# Nanobody substitutions against a predicted transcriptional regulator from Eubacteriales

The target is a predicted transcriptional regulator from Eubacteriales.

Target sequence: MKDTHLTKSEEDLMEIFWQHETPLTSVEILEITKEHSWNGNYLHVMLRSLQKKGMIKVCGMLQYGNQYARQFEPAVTKAEYGVNLLLSKGLIDSISQVTVALAKSSENVDKKELISQLQEIIEKLKTE

Starting nanobody, numbered sequentially along the chain: DVQLVESGGGLVQAGGSLRLSCAASGFALRDYDVYWGRQAPGKGREWVSGIFSINGQIAYASSVKGRFTISRDNAKNTLYLQMNNLKPEDTALYYCAKALDERDTPIYWGQGTQVTVSS

The two are predicted to dock like this:
């Protein structure tokens, strides 16, 4: 499992990516976060760090006048990041522990539906 | 000096294939973000594909994903674009390009090679 340690600012930036439904350029991120203390140079450092860590990827380029800006999108989902973080810290030892914890976290879990979904997952794994 | 020389363009029927080459000199391809772009008549330049130096990641514009493949040969310092299942809307002057760094900065372009896709 890959060790993906994010700083607080990097986590905040990932949250912007996970909440936004389309790819973002640095220009768009700066506009979204203009009330933050992030300047363009700091943002580029974070984007470079997130790329190296495999958290974001370039998916295109957008033209702004005579320049091009890289379009970024998440390379991992928020759920994948959360699971990887818990596993890397040794907080969860198995898939069954994660599944039970998730089931307990919802007051309105339809147990019939959850059981059905788990049965579908089991059946799919058997056919591999 | 930095030089980018494209070749391999030509006339091809829809559904056909072409392989473009870009010979680079004056810099090492592996050290920079390198792109293919294209310009159809009366339109601005459109980014097509790139290899990004930070991690070697490859990306494609949605209009060409699944049909085009970018690659490079660092020993020959040459960038390639394999274009399959060509469509008339792929008709354009194709350029390779070098970005100065990973920021949003001016791009150094080659002179281009013409690709014409007939219906």
């Amino acid at each position: 499992m890959k060790d993906t340690h994010l700083t607080k600012s990097e986590e905040d930036l990932m949250e912007i990516f996970w909440q936004h439904e389309t790819p973002l350029t640095s220009v768009e991120i700066l506009e979204i976060t203009k009330e933050h203390s992030w300047n363009g140079n700091y943002l580029h450092v974070m984007l470079r760090s997130l790329q190296k860590k495999g958290m974001i990827k370039v998916c295109g380029m957008l033209q702004y006048g005579n320049q091009y800006a890289r379009q970024f999108e998440p390379a991992v989902t928020k759920a994948e990041y959360g699971v990887n973080l818990l596993l890397s810290k040794g907080l969860i030892d198995s898939i069954s522990q994660v599944t039970v914890a998730l089931a307990k976290s919802s007051e309105n879990v339809d147990k019939k539906e959850l059981i059905s979904q788990l049965q579908e997952i089991i059946e799919k794994l058997k056919t591999e | 000096d930095v030089q980018l020389v494209e070749s391999g363009g030509g006339l091809v029927q829809a559904g056909g294939s072409l392989r473009l080459s870009c010979a680079a000199s004056g810099f090492a391809l592996r050290d920079y973000d390198v792109y293919w772009g294209r310009q159809a008549p009366g339109k601005g330049r459109e980014w097509v594909s790139g290899i990004f130096s930070i991690n070697g990641q490859i990306a494609y514009a949605s209009s060409v994903k699944g049909r085009f493949t970018i690659s490079r040969d660092n020993a020959k310092n040459t960038l390639y674009l394999q274009m399959n299942n060509l469509k008339p809307e792929d008709t354009a002057l194709y350029y390779c390009a070098k970005a100065l760094d990973e920021r949003d900065t001016p791009i150094y372009w080659g002179q281009g090679t013409q690709v014409t896709v007939s219906s």

All structures and binding changes described here are computed predictions, not measurements.

## Round 1: Asp33Leu/Asp104Leu

The binder's Asp33, in CDR1, forms a salt bridge with target Arg70. Asp104, in CDR3, hydrogen-bonds to target Ser26 and rests on Ala69. The Asp33Leu/Asp104Leu variant is predicted to lose much of the starting design's affinity. It has no reliable bound arrangement. Losing the salt bridge is a plausible cause, but the two substitutions cannot be separated. The starting design remains the incumbent.

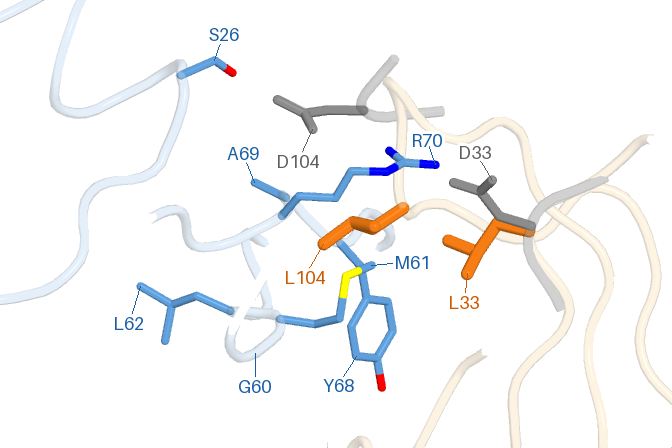
Asp33Leu/Asp104Leu laid onto the earlier pose near target Ser26, Ala69 and Arg70, with old side chains gray, new ones orange and target residues blue. The close-ups each come from a single predicted structure, whose polar contacts are dashed; the text counts only contacts that most of the models share.

## Round 2: Phe52Met

Phe52, in CDR2, lies against Val58 on a target strand. Predicted binding after Phe52Met is better than the incumbent's. Methionine keeps the Val58 contact, while framework Arg45 and Trp47 lose contacts with target Tyr68. A flexible chain may fit here more easily than a rigid ring. Phe52Met is carried forward.

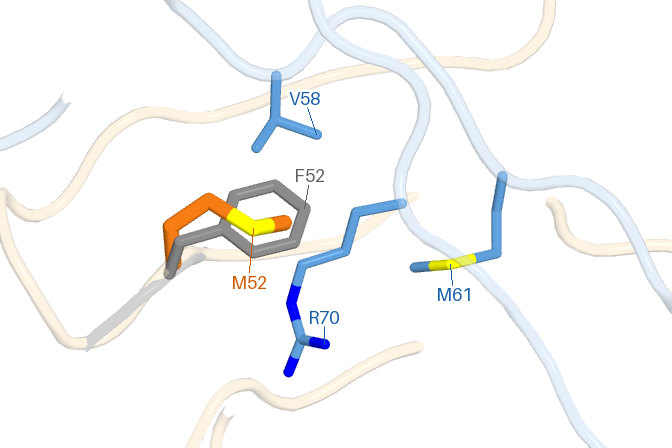
Phe52Met with target Val58, Met61 and Arg70.

## Round 3: Asp33Gly/Tyr35Asp

In CDR1, Asp33 pairs with target Arg70 and Tyr35 leans on target Met61. Once Asp33Gly/Tyr35Asp is introduced, the modelled interaction weakens. Asp35 takes over the salt bridge and binder Met52 reaches Arg70, but the backbone of CDR3 residues 101 to 103 stops bonding to that arginine. The relocated charge apparently cannot make up for what the two original side chains provide.

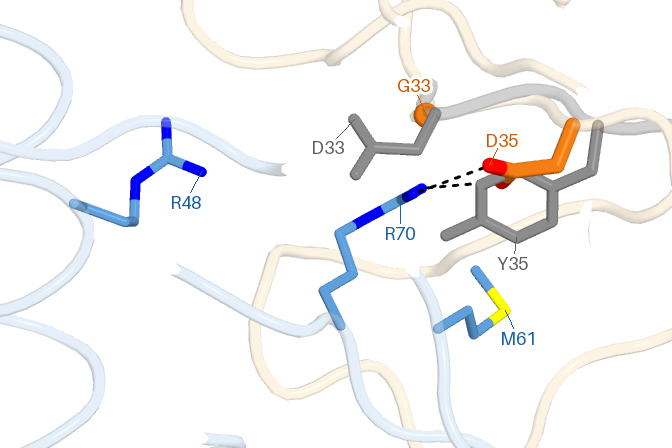
Asp33Gly/Tyr35Asp with target Arg48, Met61 and Arg70.

## Round 4: Gln57Val/Glu102Asp

Gln57, in CDR2, contacts target Lys57 and hydrogen-bonds to the Val58 backbone. Glu102, in CDR3, forms a salt bridge with target Arg48 and bonds to Arg70 through its own backbone. Altering the binder by Gln57Val/Glu102Asp loosens its predicted grip. Asp102 preserves the glutamate's contacts, whereas Val57 only grazes the strand, so the missing glutamine hydrogen bond is the likelier cause.

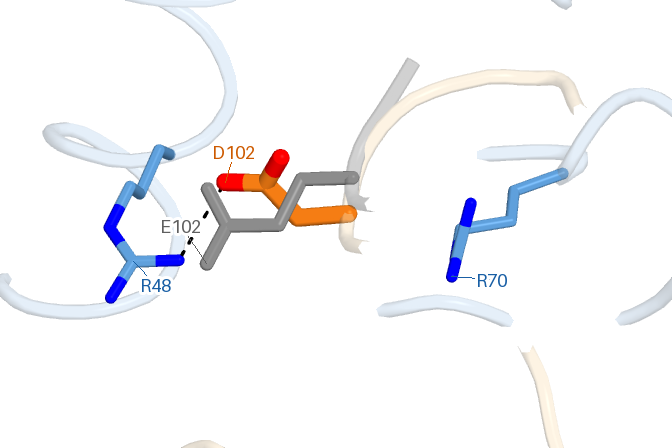
Glu102Asp with target Arg48 and Arg70.

## Round 5: Tyr35His/Ala99Asn

Binder Tyr35 sits against target Met61, and Ala99, in CDR3, hardly reaches target Arg70. With Tyr35His/Ala99Asn, the computed hold is essentially unchanged. His35 still meets Met61, and Asn99 now lies against Arg70. The smaller ring may suffice, or the two effects may cancel. The incumbent stays.

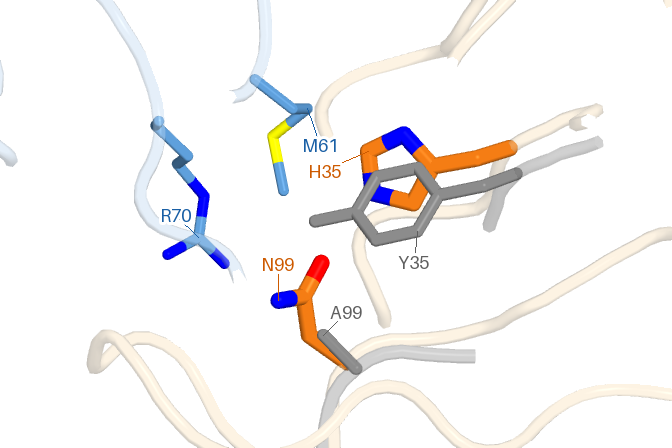
Tyr35His/Ala99Asn with target Met61 and Arg70.

## Round 6: Ser53Gly/Ile54Arg

In CDR2, Ser53 brushes target Arg48, while Ile54 nestles against Arg48 and Gln51 on a target helix. The Ser53Gly/Ile54Arg variant is expected to lose a great deal of affinity. Its placement on the target is uncertain. Arginine may be repelled by the basic helix, and glycine may make the loop too mobile.

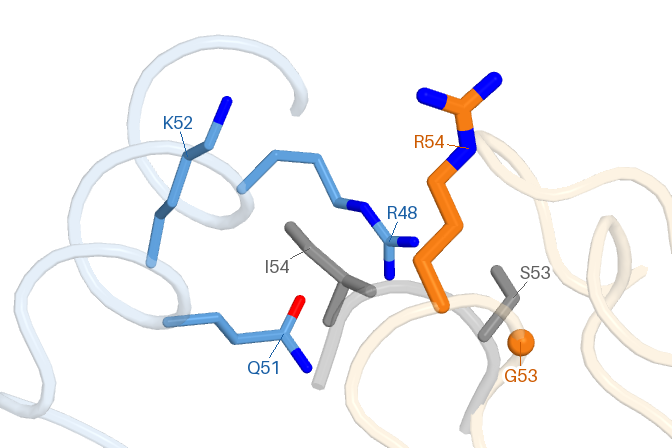
Ser53Gly/Ile54Arg laid onto the earlier pose, with target Arg48, Gln51 and Lys52.

## Round 7: Pro106His

Pro106, in CDR3, makes only glancing contact with Asn66 in a target loop. Predicted binding after Pro106His is on par with the incumbent's. Histidine settles against target Gln67, while binder Arg103 loses its backbone hydrogen bond to target Arg70. These changes may offset each other or matter little, and proline is retained.

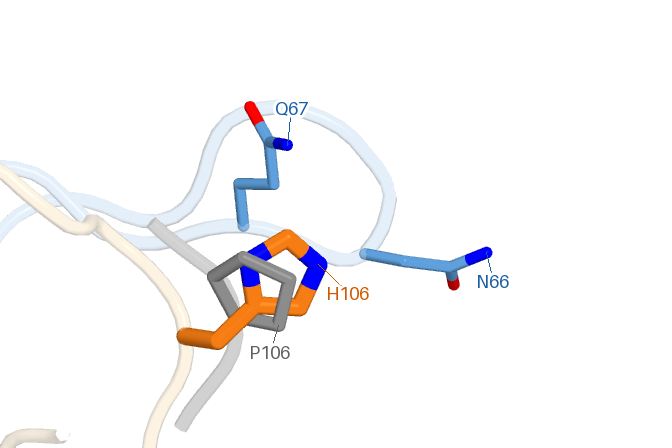
Pro106His with target Asn66 and Gln67.

## Round 8: Pro106Tyr

The same proline, at the fringe of target Asn66, becomes a large aromatic residue. Once Pro106Tyr is introduced, the modelled interaction persists at about the same strength. Tyrosine makes fuller contact with Asn66, which suggests that extra packing at this edge is worth little. The substitution is not kept.

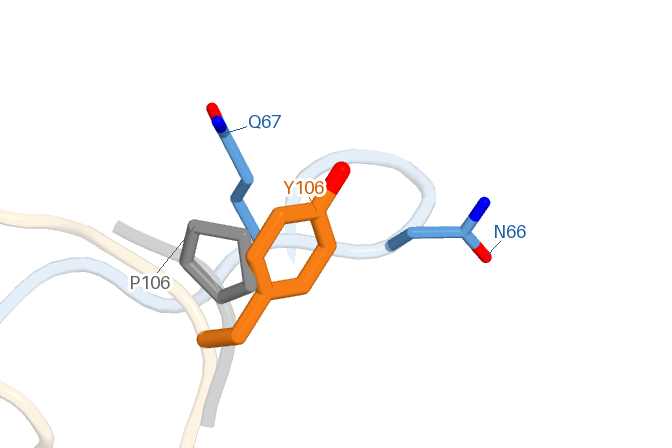
Pro106Tyr with target Asn66 and Gln67.

## Round 9: Met52Val

The incumbent's Met52 rests on target Val58. Met52Val loosens the predicted grip. Valine still touches Val58, but binder Ile54 loses target Gln51, and binder Asp101 loses its backbone bond to target Arg70. Since methionine outranks both phenylalanine and valine, the site seems to prefer reach combined with flexibility.

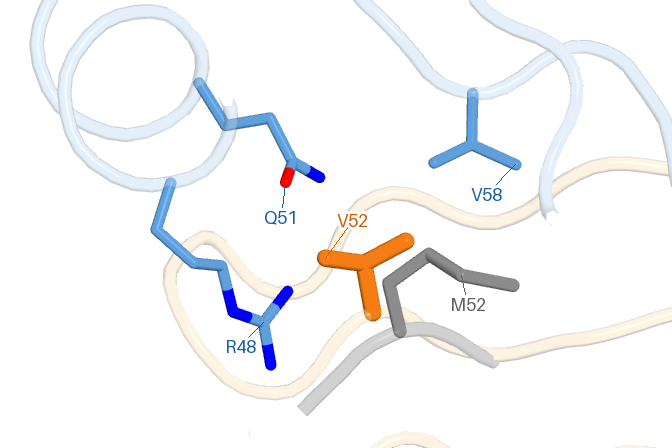
Met52Val with target Arg48, Gln51 and Val58.

## Round 10: Ile54Glu

Binder Ile54 lies along target Arg48 and Gln51. With Ile54Glu, the computed hold loosens sharply. Glutamate forms a salt bridge with Arg48, but the binder shifts and its residues 101 to 103 lose their backbone bonds to target Arg70. An ion pair appears to be a poor substitute for isoleucine's nonpolar fit.

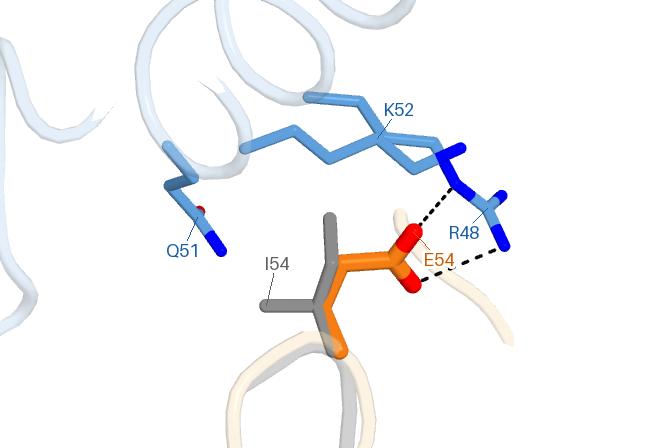
Ile54Glu with target Arg48, Gln51 and Lys52.

## Round 11: Asp33Tyr/Glu102Met

The binder's Asp33 and Glu102 pair with target Arg70 and Arg48, respectively. The Asp33Tyr/Glu102Met variant is predicted to suffer a large loss of affinity. It adopts a different pose, with Tyr33 on target Glu28 and Glu31, and Met102 on target Ile16, Thr33 and His36. Removing both acids probably leaves too little to anchor it at the two arginines.

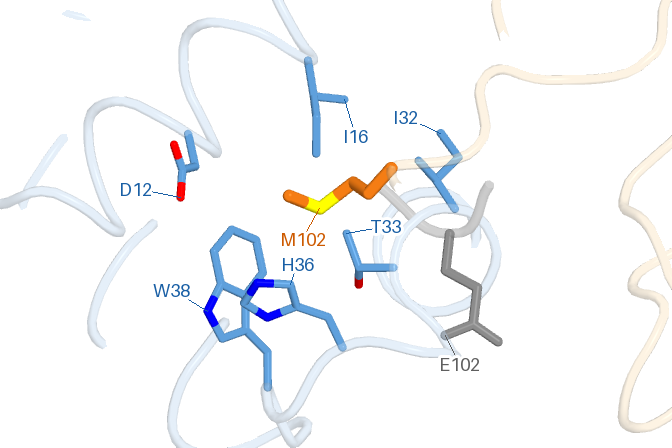
Glu102Met with target Ile16, Thr33 and His36, the old binder laid onto the new pose.

## Round 12: Asp33Trp

Binder Asp33, the partner of target Arg70, is here replaced alone. Predicted binding after Asp33Trp is far worse than the incumbent's. No dependable pose emerges. The lost charge is a likely reason, although tryptophan's bulk could also contribute.

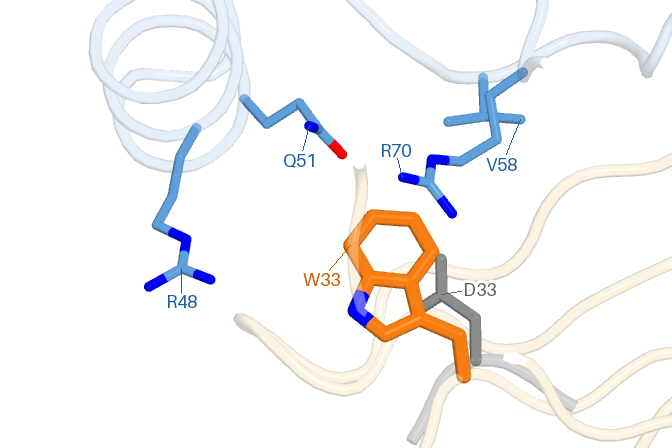
Asp33Trp with target Arg48, Gln51, Val58 and Arg70.

## Round 13: Ile54Gln

Binder Ile54 offers a branched hydrocarbon surface to target Arg48 and Gln51. Once Ile54Gln is introduced, the modelled interaction weakens greatly. Glutamine touches Arg48 and hydrogen-bonds to it, but gives up Gln51. A neutral polar residue thus fares poorly too, pointing to a need for nonpolar shape.

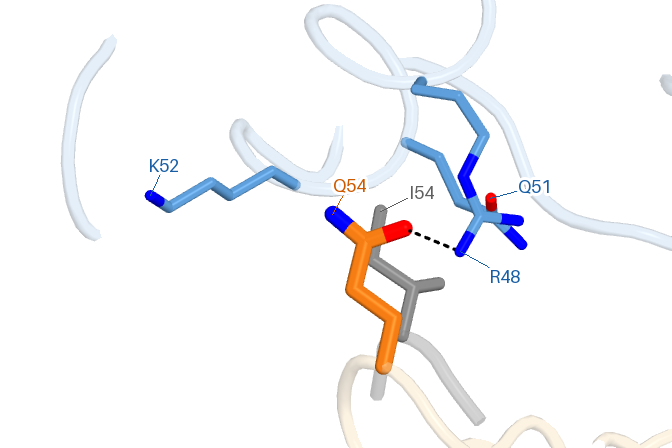
Ile54Gln with target Arg48, Gln51 and Lys52.

## Round 14: Asp33Pro

The binder is altered by Asp33Pro, at the acid facing target Arg70. Its predicted grip is thereby much loosened. The variant cannot be placed with confidence. Proline may distort CDR1, but every replacement tried here removes the negative charge, which is the simplest shared explanation.

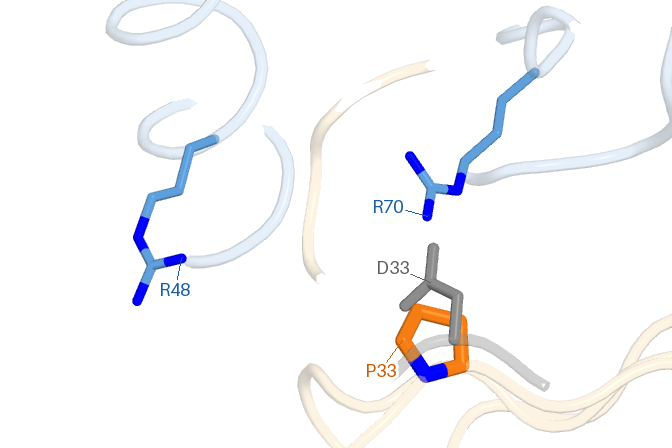
Asp33Pro with target Arg48 and Arg70.

## Round 15: Ser53Glu

Binder Ser53 scarcely reaches target Arg48. With Ser53Glu, the computed hold tightens. The longer, acidic side chain forms a salt bridge with Arg48. Unlike Ile54Glu, it supplies that charge while leaving the isoleucine in place, which probably explains the difference. The incumbent now carries Phe52Met/Ser53Glu.

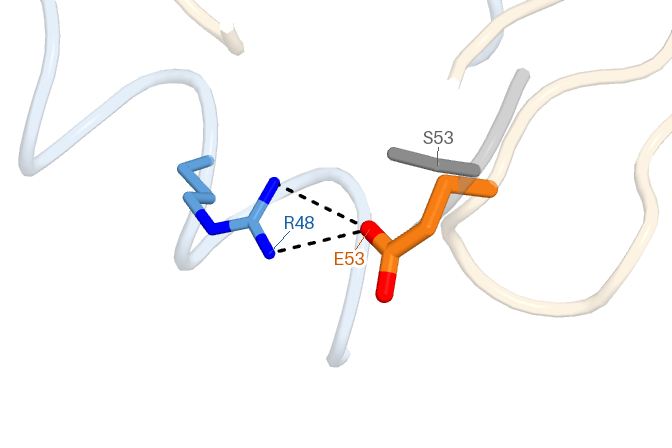
Ser53Glu with target Arg48.

## Round 16: Ile54Asp

In this incumbent, Ile54 contacts target Arg48, Gln51 and Lys52. The Ile54Asp variant is expected to lose much of its affinity. Aspartate pairs with both Arg48 and Arg70 of the target, but leaves Gln51 and Lys52. The pose shifts, and CDR3 loses hydrogen bonds to target Arg70 and Ser26. Again, salt bridges seem unable to replace packing along the helix.

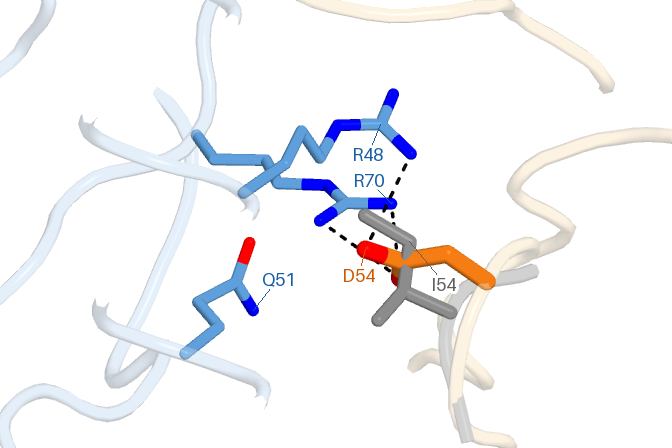
Ile54Asp with target Arg48, Gln51 and Arg70, the old binder laid onto the new pose.

## Round 17: Asp104Ala/Pro106Ser

Binder Asp104 now hydrogen-bonds to target Ser26 and the Arg70 backbone, touches Ala69 and forms a salt bridge with Arg70. Binder Pro106 rests on target Gln67. Predicted binding after Asp104Ala/Pro106Ser is better than the incumbent's.

Ala104 lies against Arg70, and Ser106 has no lasting target contact. Between them, Thr105 gains contact with Gln67 and a backbone-to-backbone hydrogen bond with target Tyr68, while binder Asp101 and Arg103 lose their backbone bonds to Arg70. CDR3 seems to settle more favorably along the strand, though neither substitution can be credited alone. Both are carried forward.

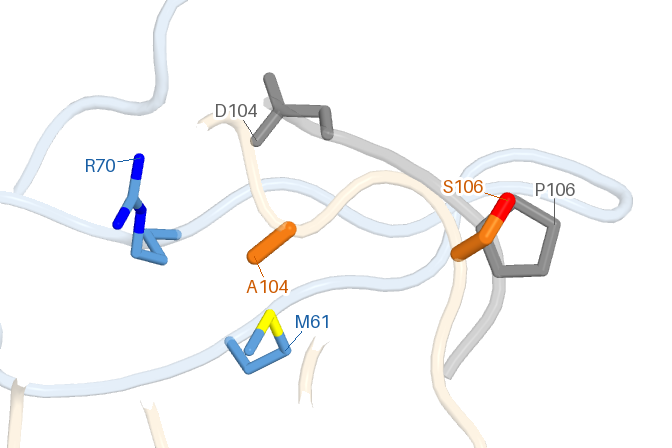
Asp104Ala/Pro106Ser with target Met61 and Arg70, the old binder laid onto the new pose.

## Round 18: Glu102Asp

The incumbent's Glu102 now engages the target only through a backbone hydrogen bond to Arg70. Once Glu102Asp is introduced, the modelled interaction stays about as strong. Aspartate keeps that bond and adds one to target His44, without evident benefit, so glutamate is retained. This supports Gln57Val as the costly half of round 4, although the background differs.

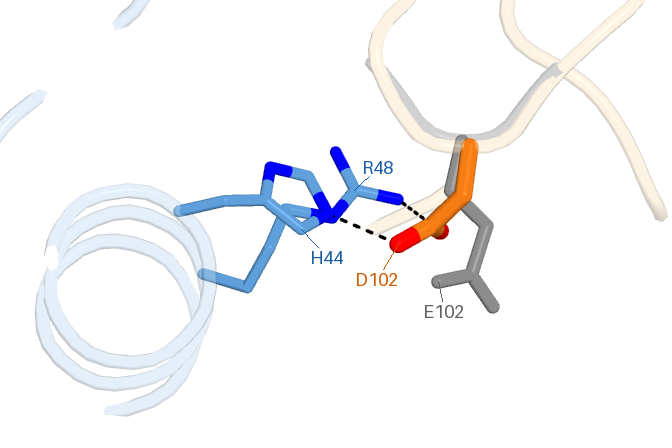
Glu102Asp with target His44 and Arg48.

## Phe52Met/Ser53Glu/Asp104Ala/Pro106Ser

The best design overall combines the substitutions from rounds 2, 15 and 17. It is predicted to bind far better than the start, with a confidently modelled interface.

Its sequence: DVQLVESGGGLVQAGGSLRLSCAASGFALRDYDVYWGRQAPGKGREWVSGIMEINGQIAYASSVKGRFTISRDNAKNTLYLQMNNLKPEDTALYYCAKALDERATSIYWGQGTQVTVSS

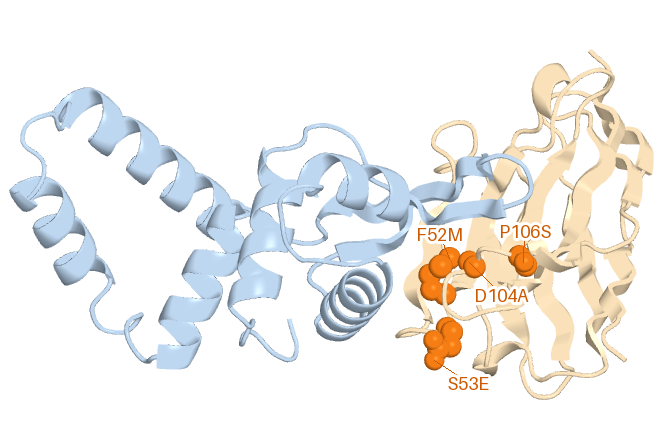
The whole complex, with the target pale blue, the binder pale orange and the side chains of Phe52Met/Ser53Glu/Asp104Ala/Pro106Ser as orange spheres.

## What this target wants from a binder

The predictions favor precisely placed acids facing two target arginines: binder Asp33 for Arg70, and Glu53 for Arg48. They also favor nonpolar Ile54 against the target helix, flexible Met52 on target Val58 and, probably, Gln57 bonded to that valine's backbone. In CDR3, the small residues Ala104 and Ser106 are favored as a pair, with Thr105 bonding to the backbone of target Tyr68. Binder Tyr35 and Trp47 cover target Met61, and binder Ile107 and Trp109 meet Tyr68, although no round isolates their contributions.

The predictions argue against removing the acid at binder position 33, placing a polar or charged residue at 54, or shortening 52 to valine. Larger rings at 106 bring no computed gain. A new salt bridge appears worthwhile only where it preserves the packing around it.